Side-chain swaps in a minibinder for an ASCH domain protein

The target is the ASC-1 homology (ASCH) domain-containing protein from Candidatus Kentron sp. TUN.

Target sequence: MRSTRIKDQFLKKIESGRKDLEIRVAYPSMRNIRVGELIEFHSRARSTVVKIADIRRYSTFEAMLKKEDACRIVPEYSDDTLLGLLRNIYPKDKEKLGVIALQINIKNLWFIRLKRTWSDEEP

Starting binder, the first baseline: DSAALIDRIFRLMEIFQRKLRRYRRLKRRRARAGGSASPALDARIARLRKILDREMKYLSRLMDQQ

In silico complex, binder last:
Amino acid sequence: MRSTRIKDQFLKKIESGRKDLEIRVAYPSMRNIRVGELIEFHSRARSTVVKIADIRRYSTFEAMLKKEDACRIVPEYSDDTLLGLLRNIYPKDKEKLGVIALQINIKNLWFIRLKRTWSDEEP
Amino acid sequence: DSAALIDRIFRLMEIFQRKLRRYRRLKRRRARAGGSASPALDARIARLRKILDREMKYLSRLMDQQ
Repeated sequence: MRSTRIKDQFLKKIESGRKDLEIRVAYPSMRNIRVGELIEFHSRARSTVVKIADIRRYSTFEAMLKKEDACRIVPEYSDDTLLGLLRNIYPKDKEKLGVIALQINIKNLWFIRLKRTWSDEEP
Repeated sequence: DSAALIDRIFRLMEIFQRKLRRYRRLKRRRARAGGSASPALDARIARLRKILDREMKYLSRLMDQQ
């Protein structure tokens, strides 16, 4: 199972369901991600396993933001603020590798755990 | 839309977890009471179990829709 780092503030939003799109540059380690794959996201404080529900590819962050809803990526940010954040995280020469939008489904794993917990509960 | 359904599912899972914690508190109280447990406590535990069963079935249907 592949594991990748994410800032804790964004991992919290994934866990709460407020963020279900993660944006990455297409480094070699990210190119062969598949729909249905389980990926661990980790920060200093926590880790969570998610299922990849969909993968969309774009040539640039700008092209991605024309098609994707920025609120699903960082709920409090406008398109311009998010573009600035992404270009601060990734150098422009790395953007040329391509942009990957990972649609995340944490609900399945949290739900499966919750259903199992209830099923195991003594009457 | 899809984002609204996602938010609803997570809210319902959080509500379920709060009710599950309450159910477990009542079960611990029942266990401590032993033979002295009141019928009112037993009725409350049974009602909450039925509610949790219904909510799990509803959550399962919502998960199938996405």

All structures and binding outcomes here are computed, not measured.

Judge the M63Y mutant: does binding to the target drop? Prediction: No, it holds steady. Met63, on the binder's second helix, lies against the target's Lys107, Asn108 and Phe111. Tyrosine keeps Asn108 and Phe111 but lets go of Lys107, and its ring brings no evident advantage. The baseline stays.

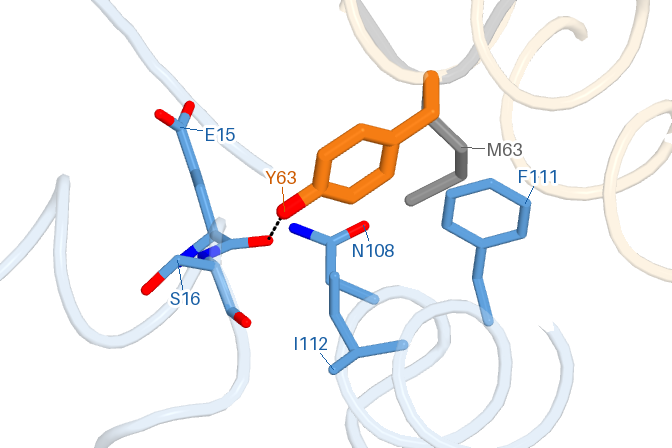
M63Y near the target's Asn108 and Phe111, with the old binder laid onto the new pose, the old side chain gray, the new one orange and target residues blue. The close-ups each come from a single predicted structure, whose polar contacts are dashed; the description keeps to bonds found in a majority of the models.

What does I9Q/F16W do to affinity? Prediction: It reduces it. On the binder's first helix, Ile9 rests on the target's Lys107, and Phe16 on its Leu114 and Trp118. The mutant has no reliable pose, so its contacts are unknown. Either added polarity at 9 or added bulk at 16 could be responsible, and neither is kept.

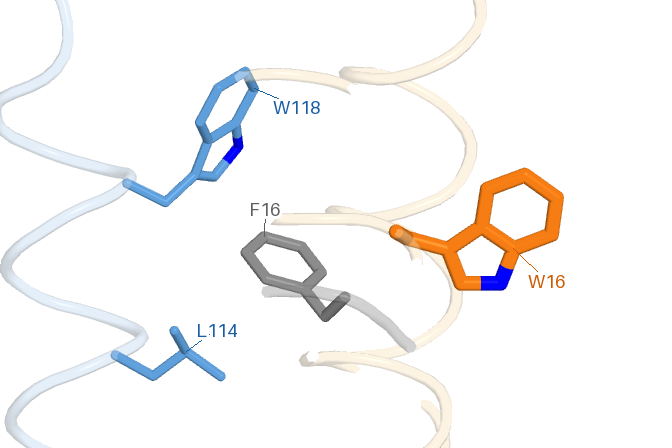
F16W by the target's Leu114 and Trp118, with the mutant laid onto the baseline's pose.

Is binding preserved, improved or reduced following M63Q? Prediction: Preserved. Glutamine, like tyrosine, touches the target's Asn108 and Phe111 without Lys107, and its amide adds a hydrogen bond to Asn108. The position appears to accept quite different chemistries, and Met63 remains.

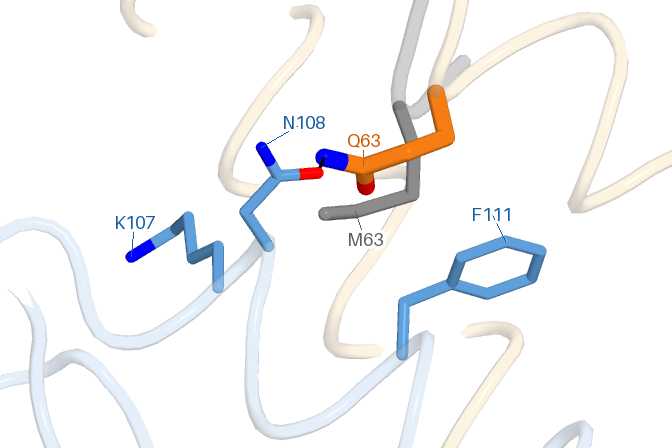
M63Q with the target's Lys107, Asn108 and Phe111.

Does L20V tend to improve or spoil binding? Prediction: It tends to improve it. Both leucine and the shorter valine reach the target's Trp118 from the first helix. The differences lie farther off: the binder's Ile6 gains the target's Val49, while its Phe10 leaves Gly17 and gains Leu38 and Lys51. The benefit may come from how the helix settles. This becomes the baseline.

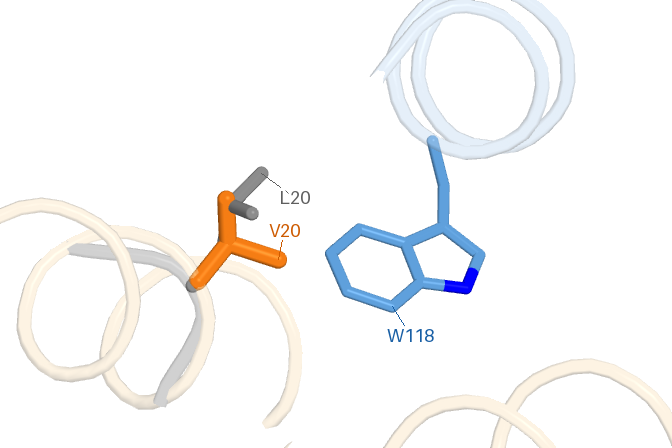
L20V beside the target's Trp118, with the old binder laid onto the new pose.

Judge Q17E/M56W: does binding drop? Prediction: No, it climbs. On the first helix, Glu17 keeps glutamine's contact with the target's Leu114 and adds a hydrogen bond to Trp110. On the second, Trp56 meets the same target residues as methionine, Phe111, Leu114, Lys115 and Trp118, with a broad ring suited to this largely nonpolar patch. The binder's Asp53 loses its hydrogen bond to Trp118. This mutant cannot divide the credit, and both swaps carry forward.

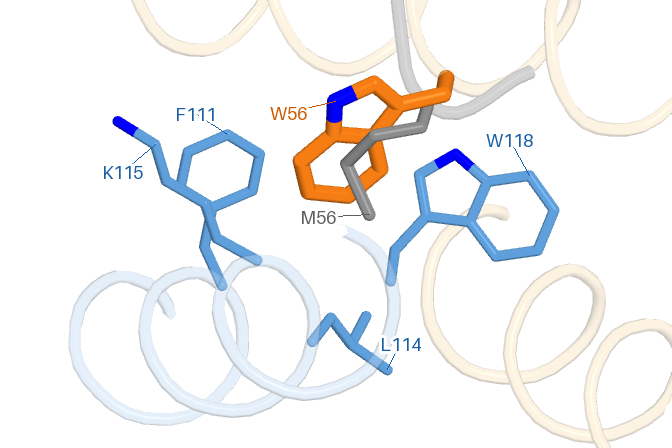
M56W among the target's Phe111, Leu114, Lys115 and Trp118.

What does M13L do to affinity? Prediction: It raises it. Met13, on the first helix, touches the target's Lys107, Trp110, Phe111 and Leu114. Leucine gives up Leu114, while the binder's nearby Phe10 gains the target's Val50. A compact, less flexible side chain may sit more snugly against the aromatic rings. Leu13 joins the baseline.

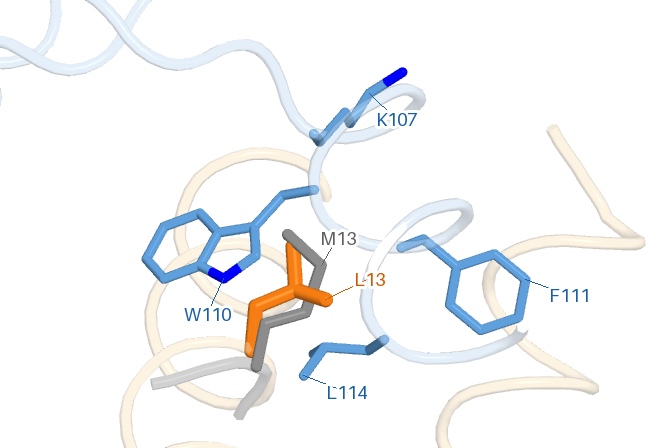
M13L with the target's Lys107, Trp110, Phe111 and Leu114.

Is binding preserved, improved or reduced following I51E/D53N? Prediction: Greatly reduced. On the second helix, Asn53 forms a hydrogen bond to the target's Trp118, which aspartate only grazes. Position 51 has no lasting target contact either way. Yet the pose moves, and the binder's Ile6 and Ile9 trade the target's Val49 and Lys107 for Trp110. A charge in place of Ile51 might disturb the binder's own packing. Both swaps are dropped.

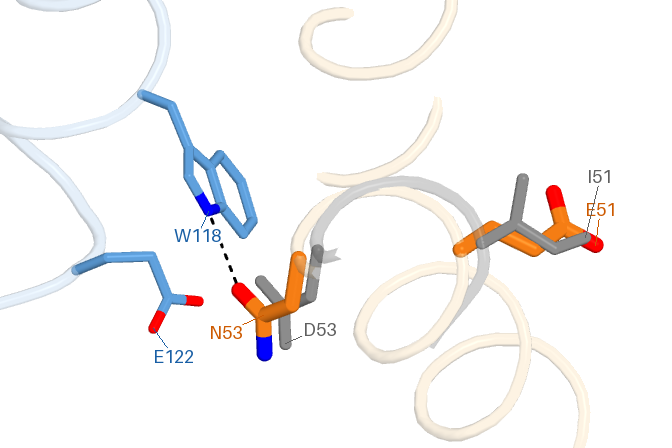
I51E/D53N with the target's Trp118 and Glu122, the old binder laid onto the new pose.

Does V20L/R24K tend to improve or spoil binding? Prediction: It tends to improve it. The restored Leu20 now reaches the target's Thr117 as well as Trp118. A turn further along, Lys24 touches the target's Glu121 but lacks arginine's salt bridge. Since valine was favored earlier, the better residue at 20 may depend on the swaps made since, though Lys24 could also contribute. Both enter the baseline.

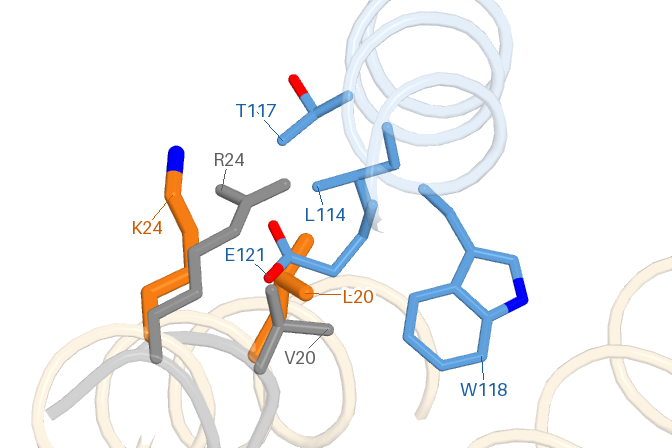
V20L/R24K near the target's Leu114, Thr117, Trp118 and Glu121.

Judge S60E: does binding drop? Prediction: No, it holds steady. Ser60, on the second helix, hardly reaches the target's Phe111. The longer glutamate lies against it, but a charged side chain probably gains little from a nonpolar ring. Ser60 stays.

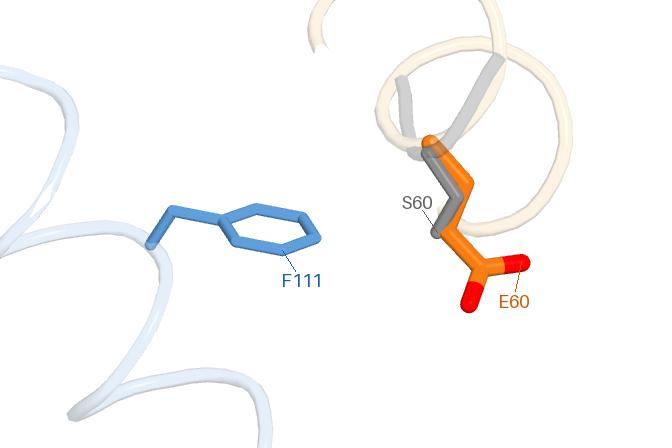
S60E beside the target's Phe111.

What does E14D/D42N do to affinity? Prediction: It leaves it about the same. Glu14, on the first helix, forms a salt bridge with the target's Lys51 and leans on Trp110. The shorter aspartate keeps only Trp110, and position 42 makes no regular target contact before or after. The bridge seems dispensable, although a new one between the binder's Lys27 and the target's Glu121 may compensate. The baseline stands.

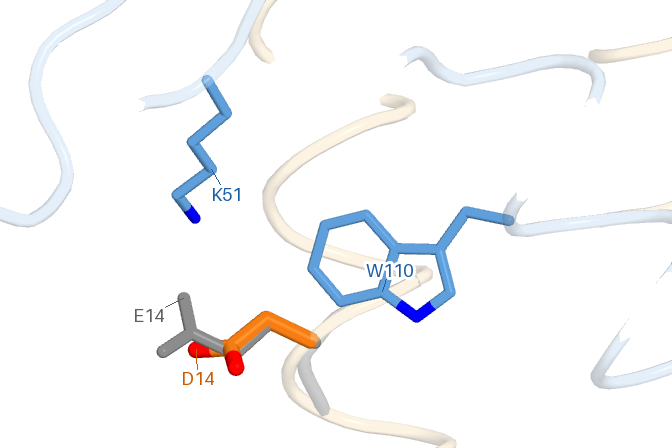
E14D with the target's Lys51 and Trp110.

Is binding preserved, improved or reduced following F16Y/E17Y? Prediction: Sharply reduced, with no dependable pose. In the baseline, Phe16 covers the target's Leu114 and Trp118, and Glu17 hydrogen-bonds to its Trp110. A hydroxyl at 16 may suit that greasy surface poorly, or a ring at 17 may crowd the target helix. The effects cannot be separated, and neither swap is kept.

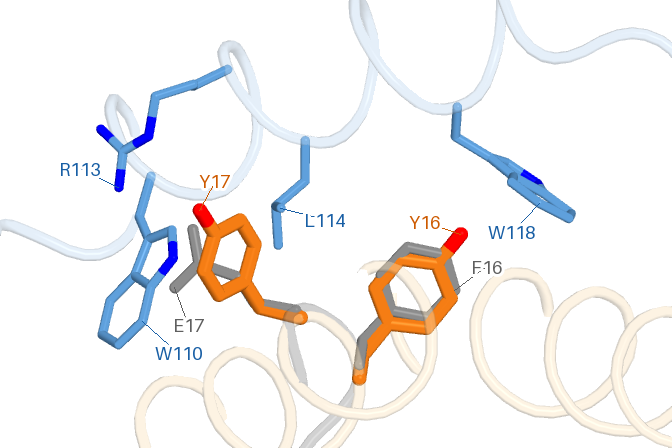
F16Y/E17Y by the target's Trp110, Arg113, Leu114 and Trp118, with the mutant laid onto the baseline's pose.

Does S2R/E14D tend to improve or spoil binding? Prediction: It seems to do neither. Position 2, at the binder's tip, has no stable hold on the target as serine or arginine. Asp14 again keeps the target's Trp110 and loses Lys51, this time with no new bridge elsewhere, further suggesting that this charge pair matters little. The baseline is unchanged.

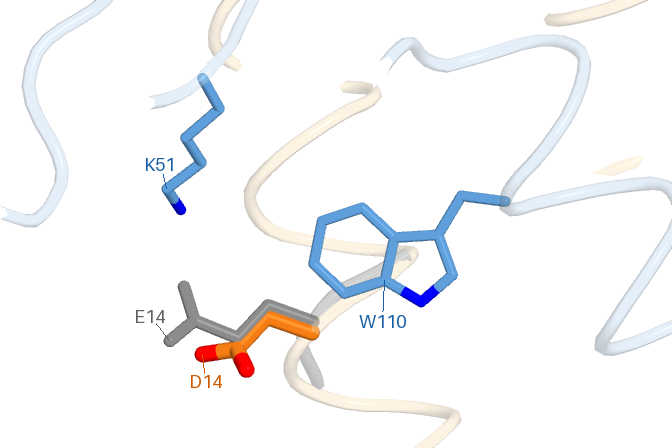
E14D near the target's Lys51 and Trp110.

Judge E17N/R49Y: does binding drop? Prediction: Yes, steeply. Asn17 still touches the target's Trp110 and Leu114 but loses the hydrogen bond to Trp110. Arg49, on the second helix, lies on the target's Trp118 and Pro123 and hydrogen-bonds to the backbone of Glu121 and Glu122. Tyrosine keeps the packing without those bonds. Polar contacts lost at either site could explain the fall, and the mutant is set aside.

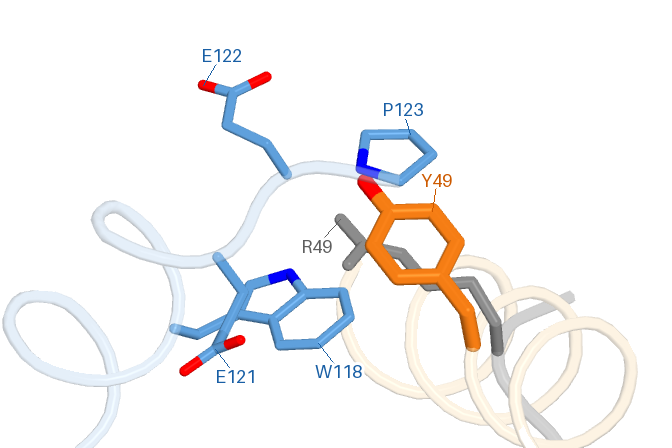
R49Y with the target's Trp118, Glu121, Glu122 and Pro123.

What does W56M do to affinity? Prediction: It reduces it. Methionine still meets the target's Phe111, Leu114, Lys115 and Trp118, and the binder's Asp53 even recovers its hydrogen bond to Trp118. This lone reversal shows that tryptophan contributes in its own right, probably by covering the same patch more fully. Trp56 stays.

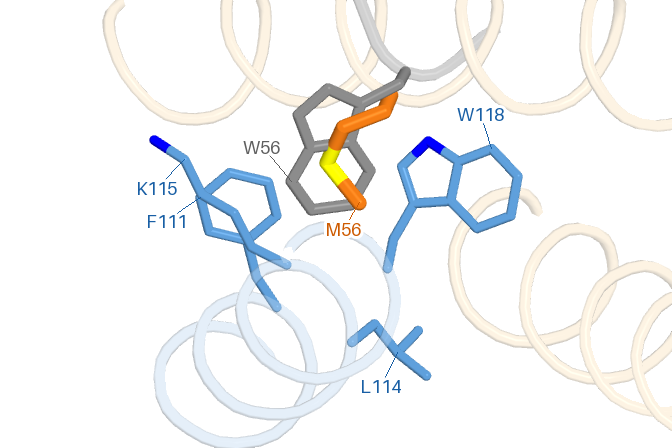
W56M against the target's Phe111, Leu114, Lys115 and Trp118.

Is binding preserved, improved or reduced following D64E? Prediction: Preserved. Near the end of the second helix, neither acid has a consistent target contact. The binder's Gln66 loses a hydrogen bond to the target's Lys107 and its Lys27 gains one to the Pro123 backbone, with little net effect. Asp64 remains.

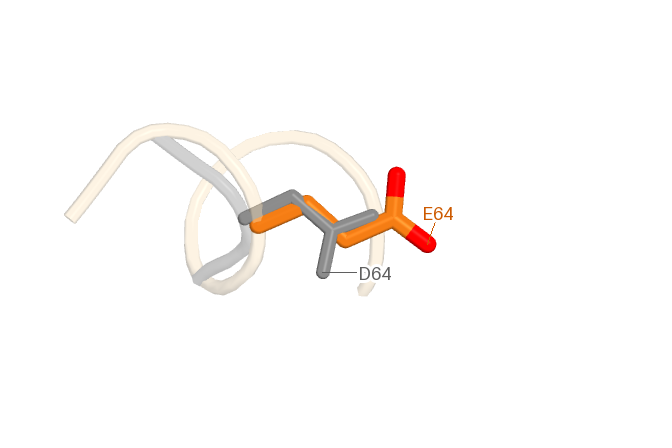
D64E, with no target residue close enough to be drawn.

Does K24R tend to improve or spoil binding? Prediction: It seems to do neither. Lysine only touches the target's Glu121, whereas arginine restores the salt bridge and also reaches Thr117. With the two performing alike, the earlier V20L/R24K gain more likely came from leucine. The baseline keeps Lys24.

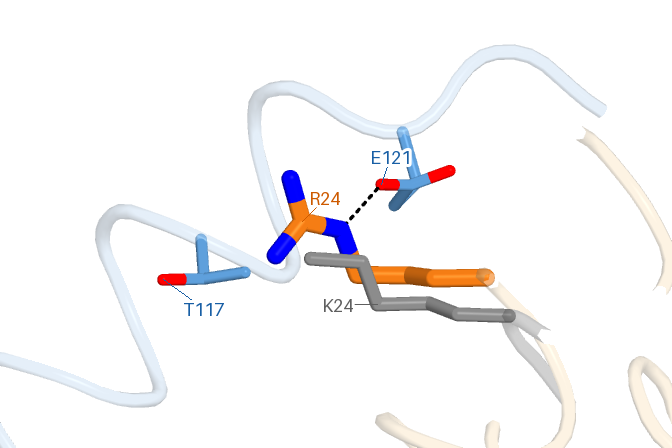
K24R with the target's Thr117 and Glu121.

Judge R49N: does binding drop? Prediction: Yes, heavily, and no trustworthy pose emerges. Asparagine is probably too short both to lie along the target's Trp118 and Pro123 and to reach the backbone of Glu121 and Glu122, and it lacks a positive charge to complement those acids. Made alone, this swap marks Arg49 as important, and arginine is retained.

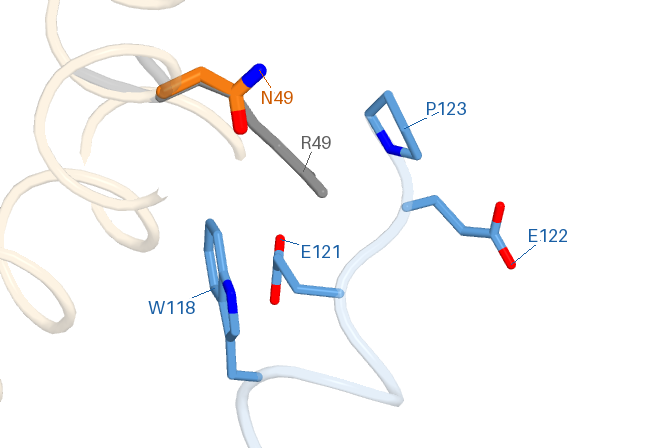
R49N by the target's Trp118, Glu121, Glu122 and Pro123, with the mutant laid onto the baseline's pose.

What does E14D/D53N do to affinity? Prediction: It leaves it much as it is. Asp14 once more keeps the target's Trp110 without the Lys51 bridge, and Asn53, like aspartate, just brushes its Trp118. Because D53N is tolerated here, I51E is the likelier cause of the earlier I51E/D53N loss, though the baseline has changed in between. Neither swap is adopted.

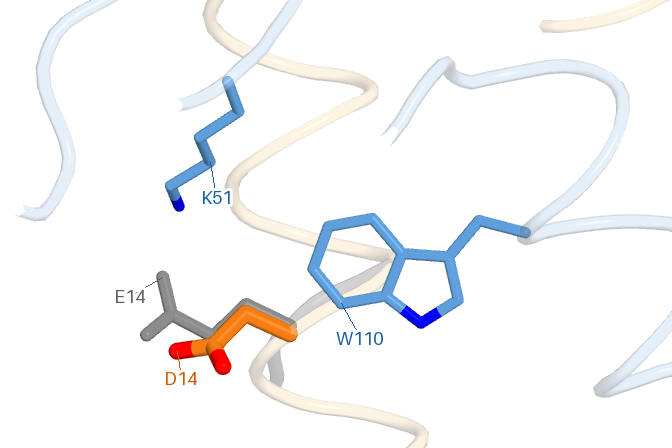
E14D alongside the target's Lys51 and Trp110.

Is binding preserved, improved or reduced following D7H/R49L? Prediction: Reduced. His7, early in the first helix, touches the target's Leu38 just as aspartate does. Leu49 keeps the target's Trp118 and Pro123 but cannot supply arginine's hydrogen bonds, and the binder's Leu20 and Tyr23 slip off Trp118. This fits the other losses at 49, although His7 may share the blame. The baseline holds.

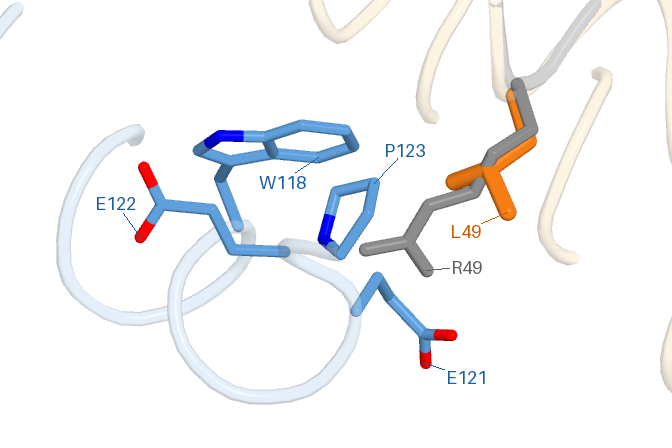
R49L with the target's Trp118, Glu121, Glu122 and Pro123.

The best design overall is the baseline reached with V20L/R24K. It differs from the start by M13L/Q17E/R24K/M56W, has a confidently modelled interface and is predicted to bind far better.

Final binder: DSAALIDRIFRLLEIFERKLRRYKRLKRRRARAGGSASPALDARIARLRKILDREWKYLSRLMDQQ

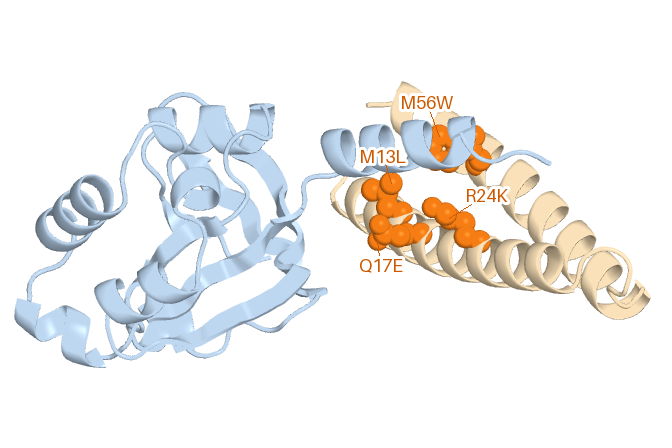
The whole final complex, with the target pale blue, the binder pale orange and the side chains that differ from the start as orange spheres.

For this target, the predictions favor nonpolar cover along its helical stretch from Lys107 to Trp118. The binder's broad Trp56 and compact Leu13 each outdo methionine there. Its Phe16 and Leu20, along with Tyr23, Leu52 and Leu59, extend that cover, while Phe10 links the target's Trp110 to the strands bearing Leu38 and Val49 to Lys51. Whether leucine or valine suits position 20 appears to depend on the surrounding swaps.

Among polar residues, the predictions most clearly favor the binder's long, positive Arg49, which hydrogen-bonds to the backbone of the target's acidic tail. Glu17 is worth keeping for its bond to the target's Trp110, though it is never changed alone. Salt bridges from binder positions 14 and 24 look optional, and positions 2, 42, 53, 60, 63 and 64 tolerate the swaps tried.

The main thing to avoid is replacing Arg49. Paired swaps also suggest caution with a charge at binder position 51, a polar residue at 9, and larger rings at 16 or 17.